Minibinder design against a Nocardia WXG100 family type VII secretion target

The binder covers a long, mostly helical surface of its target, a WXG100 family type VII secretion target from Nocardia. Aromatic and aliphatic side chains line this surface, with an arginine near one end and a partly polar loop region at the other. The 81-residue binder lays two helices along it.

Target sequence: MSTGDSQTPASMQQLSDDTKAISDDVQQLNNDSQNHANLQTWRDDAAKLASDAKRLKVDVDSLGPAADRVDEVAANFKNWWDGLKSAAAGHEATLSQCTTDVGKSFFDGQHGNDGYNANKQGLEDFVAQVQQFLTDCSSSLREAQKGLQQTEDVVTQDLNTINGELNA

Starting binder sequence: DLEEEIDSLIQFAGFRFIGSLLGQFAIALRDSDLDDPEIQNIVDLIKEYIEFLKDYAKKNNSDFEDLYDELDDEFDKLISS

Computed backbone of the complex, before any changes:
């Protein structure tokens, strides 16, 4: 997708922003829980987390599986790219020996335009950026998963303490 | 759906790559003497290579088939000036 309204870079940036927002919300919830913030503050933090997770269509209880799915897509994309490079090598070797004007124009570019070799390098750079974005997304989801577990433990302890005091 | 959104993004990357190659190929064709048999042989090899790349790119998501057909139509318009 490459238009003035490009979906590819903006969509990836939106995904990265959304997973980062989930991670930040969990960190805020965890910090407030560790500082024993009142119950209303905790509920506000949890509501924000749920709202942000909804934008990504991820159930908060499924952050680990979501990170696993992101990792799987990243591996499939890498395998696709590696397979493409491997399958293309014979064609590239045959065509790279071309001395005709059309071959030189296609591979090296002409009239200020990039050729095949420059476009292939650009795609490789883009593939690397996609790999980094997907790794960052899965890392954010896994950090959110870890933080949410810790927060649930702290909140459970606080509720148990309150319940014990009321029954005492 | 998170996985669906990521898969679409990756498929758009492949589609953009093929589009860039076809654009450069159209420029190369317009600047070349297509009556020369040696040039025509290289043109045929480049066509075959681009078709191979398109088939490879489609194998990960066939939803793009219509988009690749439209891309081929735009390429044909560019070279038929």
């Amino acid at each position: 997708m490459s238009t003035g309204d490009s979906q590819t870079p903006a969509s990836m940036q939106q995904l990265s922003d959304d997973t980062k927002a989930i991670s930040d919300d969990v960190q805020q919830l965890n910090n407030d829980s560790q500082n024993h913030a009142n119950l209303q503050t905790w509920r506000d933090d949890a509501a924000k987390l749920a709202s942000d997770a909804k934008r990504l269509k991820v159930d908060v209880d499924s952050l680990g599986p979501a990170a696993d799915r992101v990792d799987e897509v990243a591996a499939n994309f890498k395998n696709w790219w590696d397979g493409l490079k491997s399958a293309a090598a014979g064609h590239e070797a045959t065509l790279s020996q071309c001395t005709t004007d059309v071959g030189k124009s296609f591979f090296d570019g002409q009239h200020g335009n990039d050729g095949y070799n420059a476009n292939k390098q650009g795609l490789e750079d883009f593939v690397a950026q996609v790999q980094q974005f997907l790794t960052d997304c899965s890392s954010s989801l896994r950090e959110a998963q870890k933080g949410l577990q810790q927060t649930e433990d702290v909140v459970t302890q606080d509720l148990n303490t309150i319940n014990g005091e009321l029954n005492a | 759906d998170l996985e669906e959104e990521i898969d679409s993004l990756i498929q758009f990357a492949g589609f953009r790559f093929i589009g860039s190659l076809l654009g450069q190929f159209a420029i190369a064709l317009r600047d070349s003497d297509l009556d020369d048999p040696e040039i025509q042989n290289i043109v045929d090899l480049i066509k075959e290579y681009i078709e191979f790349l398109k088939d490879y790119a489609k194998k990960n998501n066939s939803d793009f088939e219509d988009l690749y057909d439209e891309l081929d139509d735009e390429f044909d318009k560019l070279i038929s000036s």

All structures and binding effects here are computed predictions, not measurements. Each design is made from the best one so far, called the template, and compared with it. Substitutions always refer to the binder.

1. The D1Y variant is predicted to bind the target about as well as the template. Binder Asp1 only grazes target Lys57, whereas the larger tyrosine rests against it. This added contact at the tip of the chain seems to count for little, and Asp1 stays.

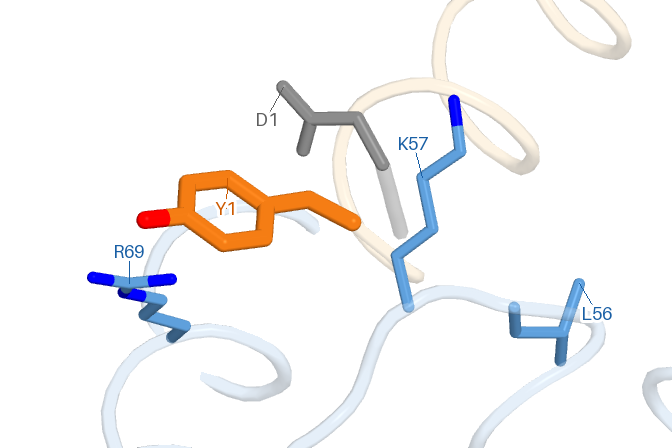
D1Y, with the old side chain in gray, the new one in orange, and target Leu56, Lys57 and Arg69 in blue. Here and below, any dashes link polar atoms that lie close in one sampled model; the text goes by what most predictions agree on, which may be fewer bonds.

2. With D7E included, the binder is expected to track the template closely. Neither acid makes a lasting target contact from this position in the first helix, so the extra methylene probably has nothing to engage. The template is unchanged.

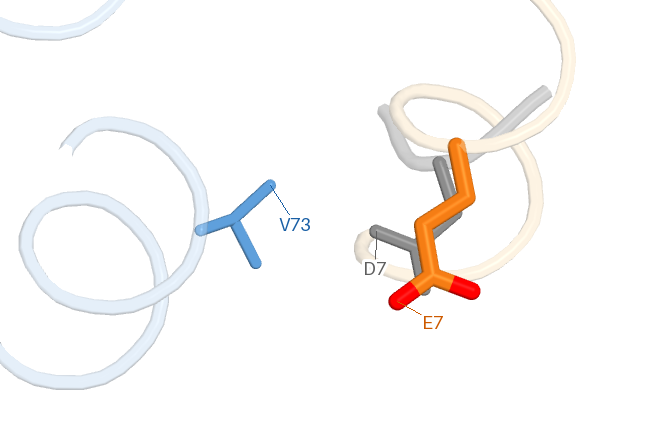
D7E with target Val73.

3. The computed effect of Y49F on binding is neutral. Binder Tyr49, in the second helix, lies against target Ala88, His91, Leu95 and Tyr116 and hydrogen-bonds to the last of these. The result suggests that its hydroxyl is dispensable, although the variant cannot be placed reliably on the target. Tyr49 is retained.

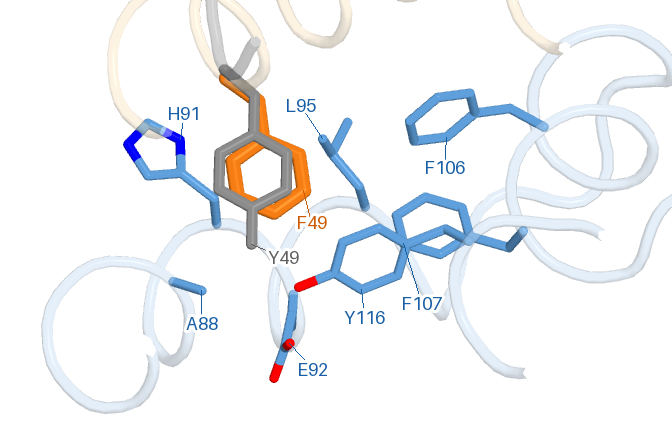
Y49F among target residues including Ala88, His91, Leu95 and Tyr116.

4. In the variant with L9W, R16L and L21W, predicted recognition of the target is intact. Binder Leu9 touches target Met12, and tryptophan there also reaches Pro9, Ser11 and Val130. Binder Trp21 keeps the leucine's contact with target Tyr116 and adds Phe106 and Asn119, while position 16 has no steady partner either way. The binder shifts, however, and its Gln24 loses contacts around the target loop, which may offset the gains. None of the three is kept.

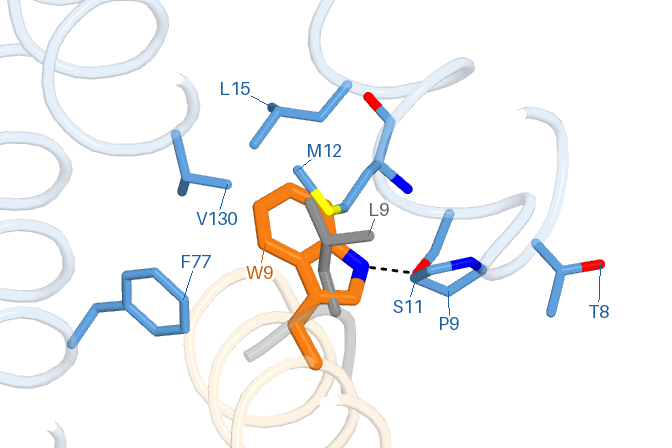
L9W with target residues including Pro9, Ser11, Met12 and Val130.

5. Modelled binding after L2I, L9G and I27F is worse than that of the template, which is retained. Along the binder's first helix, Leu2 normally meets target Leu15 and Val70, Leu9 meets target Met12, and Ile27 meets target Asn113. Glycine may loosen this helix, but with three substitutions and no trustworthy model of the complex, the cause remains open.

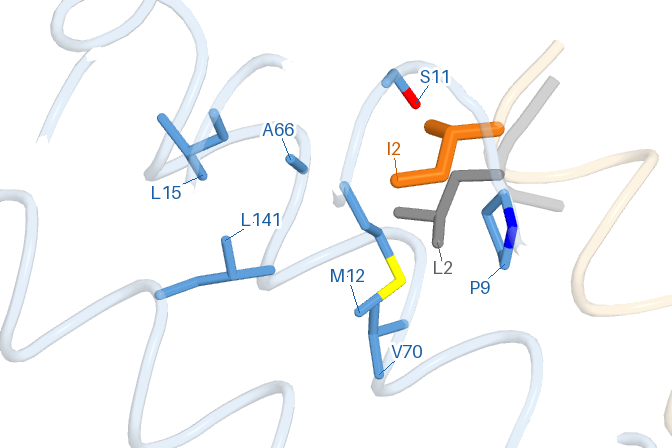
L2I with target residues including Met12, Leu15 and Val70.

6. The variant with L2I, A13L and F52Y is predicted to bind less well than the template. Before substitution, binder Leu2 contacts target Leu15 and Val70, Ala13 sits against target Phe126, and Phe52 lies on target Ala87 and His91. The new arrangement is uncertain. L2I is shared with the previous design, which makes it a suspect without isolating it. The set is dropped.

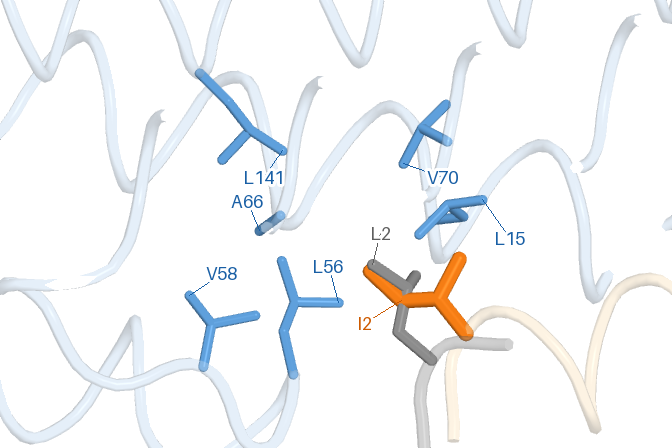
L2I with target residues including Leu15, Ala66 and Val70.

7. With I50M in place, the binder is expected to match the template. Binder Ile50, in the second helix, only brushes target Phe106, and methionine finds no regular partner. The position appears peripheral, and isoleucine stays.

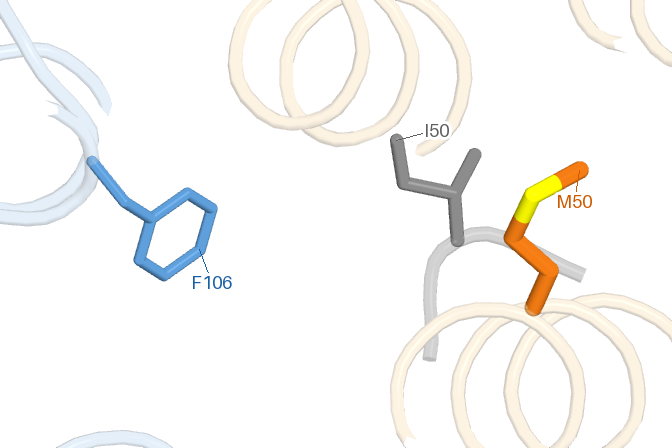
I50M with target Phe106.

8. The predicted effect of I10T is a reduction in binding. Binder Ile10, in the first helix, rests on the ring of target Phe77. A smaller, more polar threonine may cover that ring less well in this template, though there is no dependable structure to confirm it. This design is set aside.

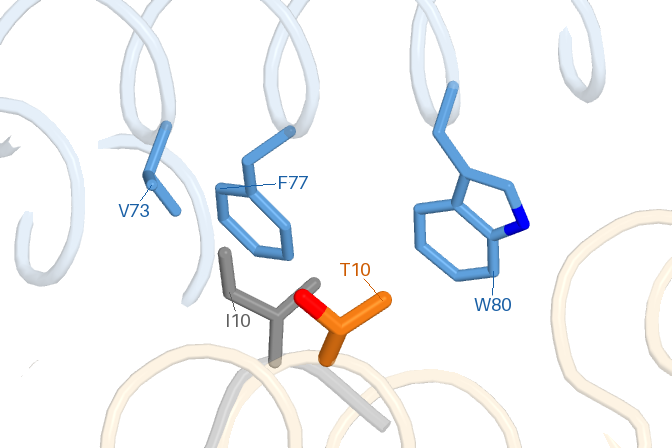
I10T with target Val73, Phe77 and Trp80.

9. In the A28L variant, computed recognition of the target is far better. Binder Ala28, late in the first helix, contacts target Ser105, whereas leucine reaches lightly across target Val102, Ser105, Phe106 and Gln110. The binder also shifts: its Gln24 moves a hydrogen bond from the backbone of target Ser105 to that of Phe106, and its Glu38 and Asn41 pick up target Cys98 and Leu95, respectively. Because the leucine's own contacts are light, the gain may owe as much to this reseating as to added nonpolar surface. This design becomes the template.

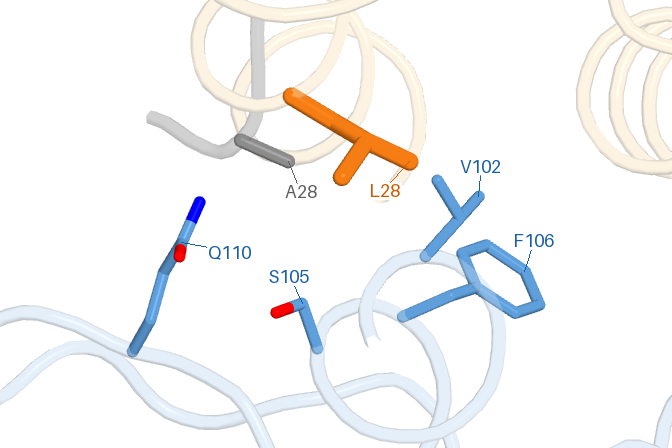
A28L with target Val102, Ser105, Phe106 and Gln110.

10. Predicted binding after L2M, I10P and S32A is worse than that of the template. Binder Met2 loses the leucine's contact with target Val70. Binder Pro10 still meets target Phe77 and Trp80, as isoleucine does, but proline lacks a backbone amide hydrogen and may distort the helix. Position 32, in the binder's loop, skims target Val102 either way. The first two substitutions are the likelier causes, and none is carried forward.

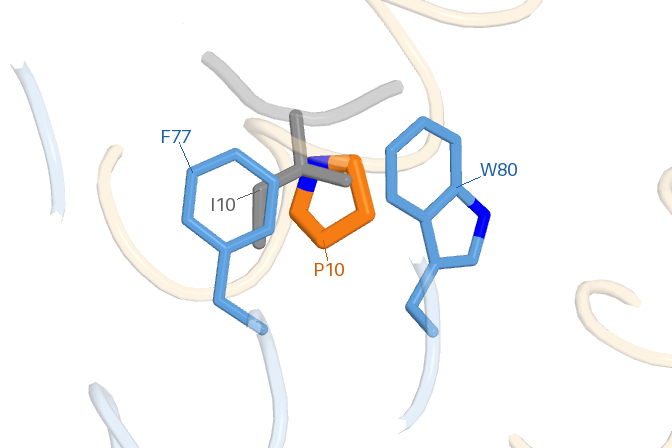
I10P with target Phe77 and Trp80.

11. The variant with R16S, F17I and I27V is predicted to bind far worse than the template. Binder Ser16 gives up the arginine's salt bridge to target Asp5. Binder Phe17, midway along the first helix, spans target Asn119, Lys120 and Leu123, but isoleucine reaches only Leu123. Position 27 touches the target loop faintly before and after. Losing the broad ring, the charge pair or both could explain the drop, and the template stands.

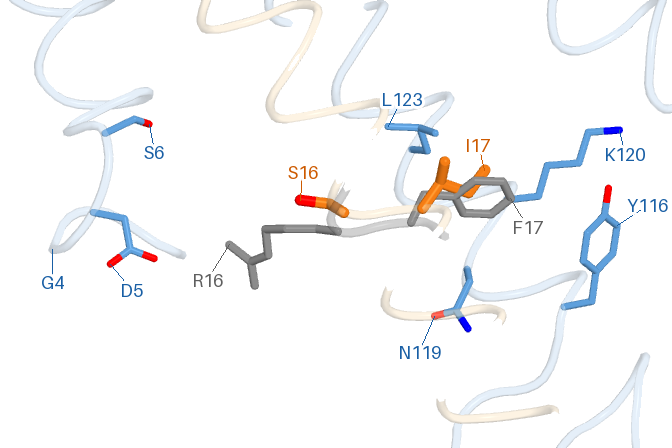
F17I and R16S with target residues including Asp5, Asn119, Lys120 and Leu123.

12. With I10T, Q24I and L53M included, the binder is expected to outbind the template. Binder Ile24 trades the glutamine's hydrogen bond to the backbone of target Phe106 for packing against that residue, and still touches Gly115. Binder Thr10 and Met53 both keep target Trp80 but release Phe77 and Leu84, respectively. Meanwhile binder Ile6 gains target Phe77, and binder Leu2 gains target Leu134. Nonpolar contact at position 24 is a plausible source of the gain, but it is not isolated. I10T, unfavorable alone in design 8, may be tolerated here because Ile6 covers for it. All three enter the template.

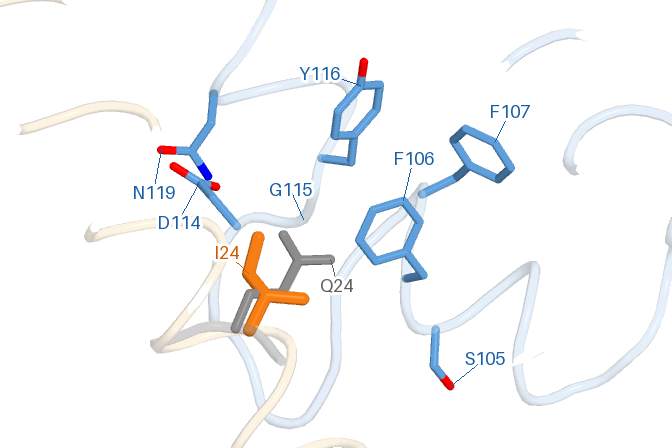
Q24I with target residues including Ser105, Phe106 and Gly115.

13. The modelled effect of L2N is a large reduction in binding. Binder Leu2 nestles against target Val70 and Leu134, while asparagine leaves them for target Ser6 and hydrogen-bonds to its backbone. That polar contact seems a poor replacement for a hydrophobic anchor at the start of the helix. Leu2 stays.

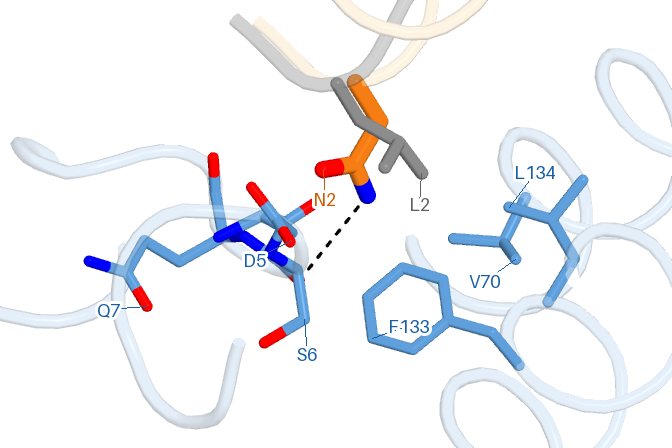
L2N with target residues including Ser6, Val70 and Leu134.

14. In the L9A variant, predicted recognition of the target is preserved. Binder Leu9 touches target Phe126 in this template, and alanine does too, so a long side chain appears unnecessary here. The template is unchanged.

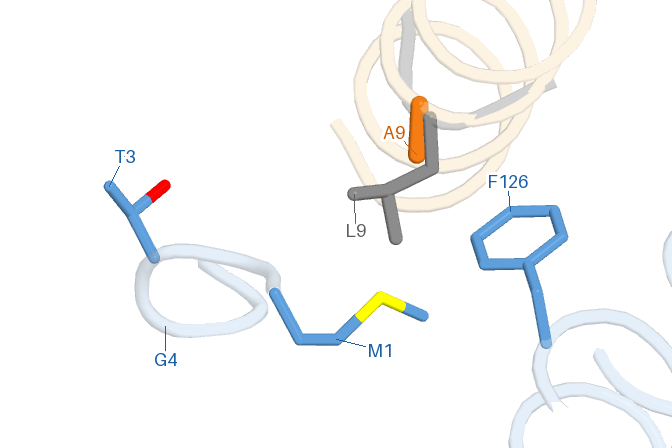
L9A with target Met1, Thr3, Gly4 and Phe126.

15. Computed binding after E3Q, R16K and N41L is on par with that of the template. Binder Gln3 exchanges the glutamate's salt bridge to target Arg69 for a hydrogen bond to target Asn76, while remaining on Val73. Neither arginine nor lysine at binder position 16 holds a steady contact. Binder Leu41 keeps the asparagine's contact with target Leu95 and adds Thr94. These changes may be minor or may cancel, and none is adopted.

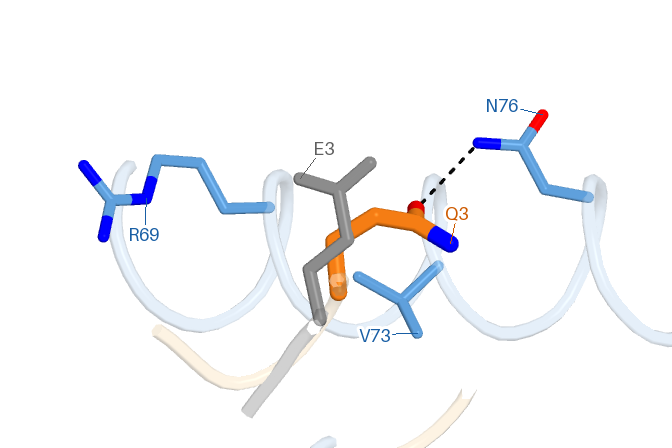
E3Q with target Arg69, Val73 and Asn76.

The best design overall is design 12, which carries I10T, Q24I, A28L and L53M and is predicted to bind far better than the starting binder.

Final binder sequence: DLEEEIDSLTQFAGFRFIGSLLGIFAILLRDSDLDDPEIQNIVDLIKEYIEFMKDYAKKNNSDFEDLYDELDDEFDKLISS

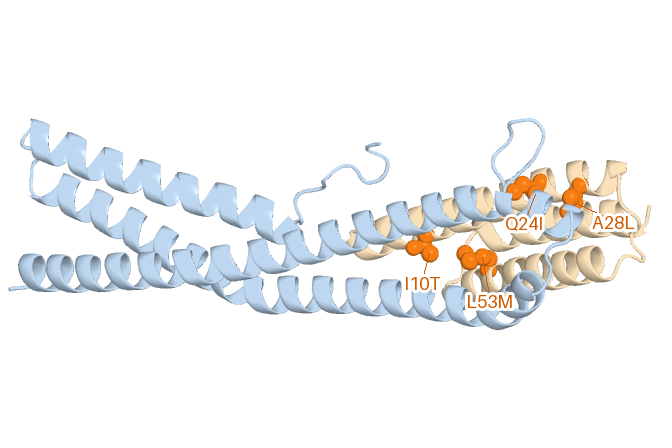
The final complex, with the target in pale blue, the binder in pale orange, and side chains that differ from the start as orange spheres.

The predictions favor a binder with nonpolar side chains at both ends of its first helix. The clearest evidence is for Leu2, against target Val70 and Leu134, and Leu28, against target Ser105 and Phe106. Combined substitutions also point, less firmly, to an aliphatic residue at binder position 24 beside target Phe106, and an aromatic ring at position 17 over target Asn119, Lys120 and Leu123. On the second helix, binder Ile42, Leu45, Tyr49, Phe52, Met53 and Tyr56 cover the target from Trp80 to Leu95, and either tyrosine or phenylalanine serves at position 49. Binder positions 1, 7, 9 and 50 tolerate some change without predicted gain. The predictions disfavor a polar residue at position 2 and threonine at position 10 on its own, and they tentatively argue against other replacements for Leu2 and against glycine or proline within the first helix.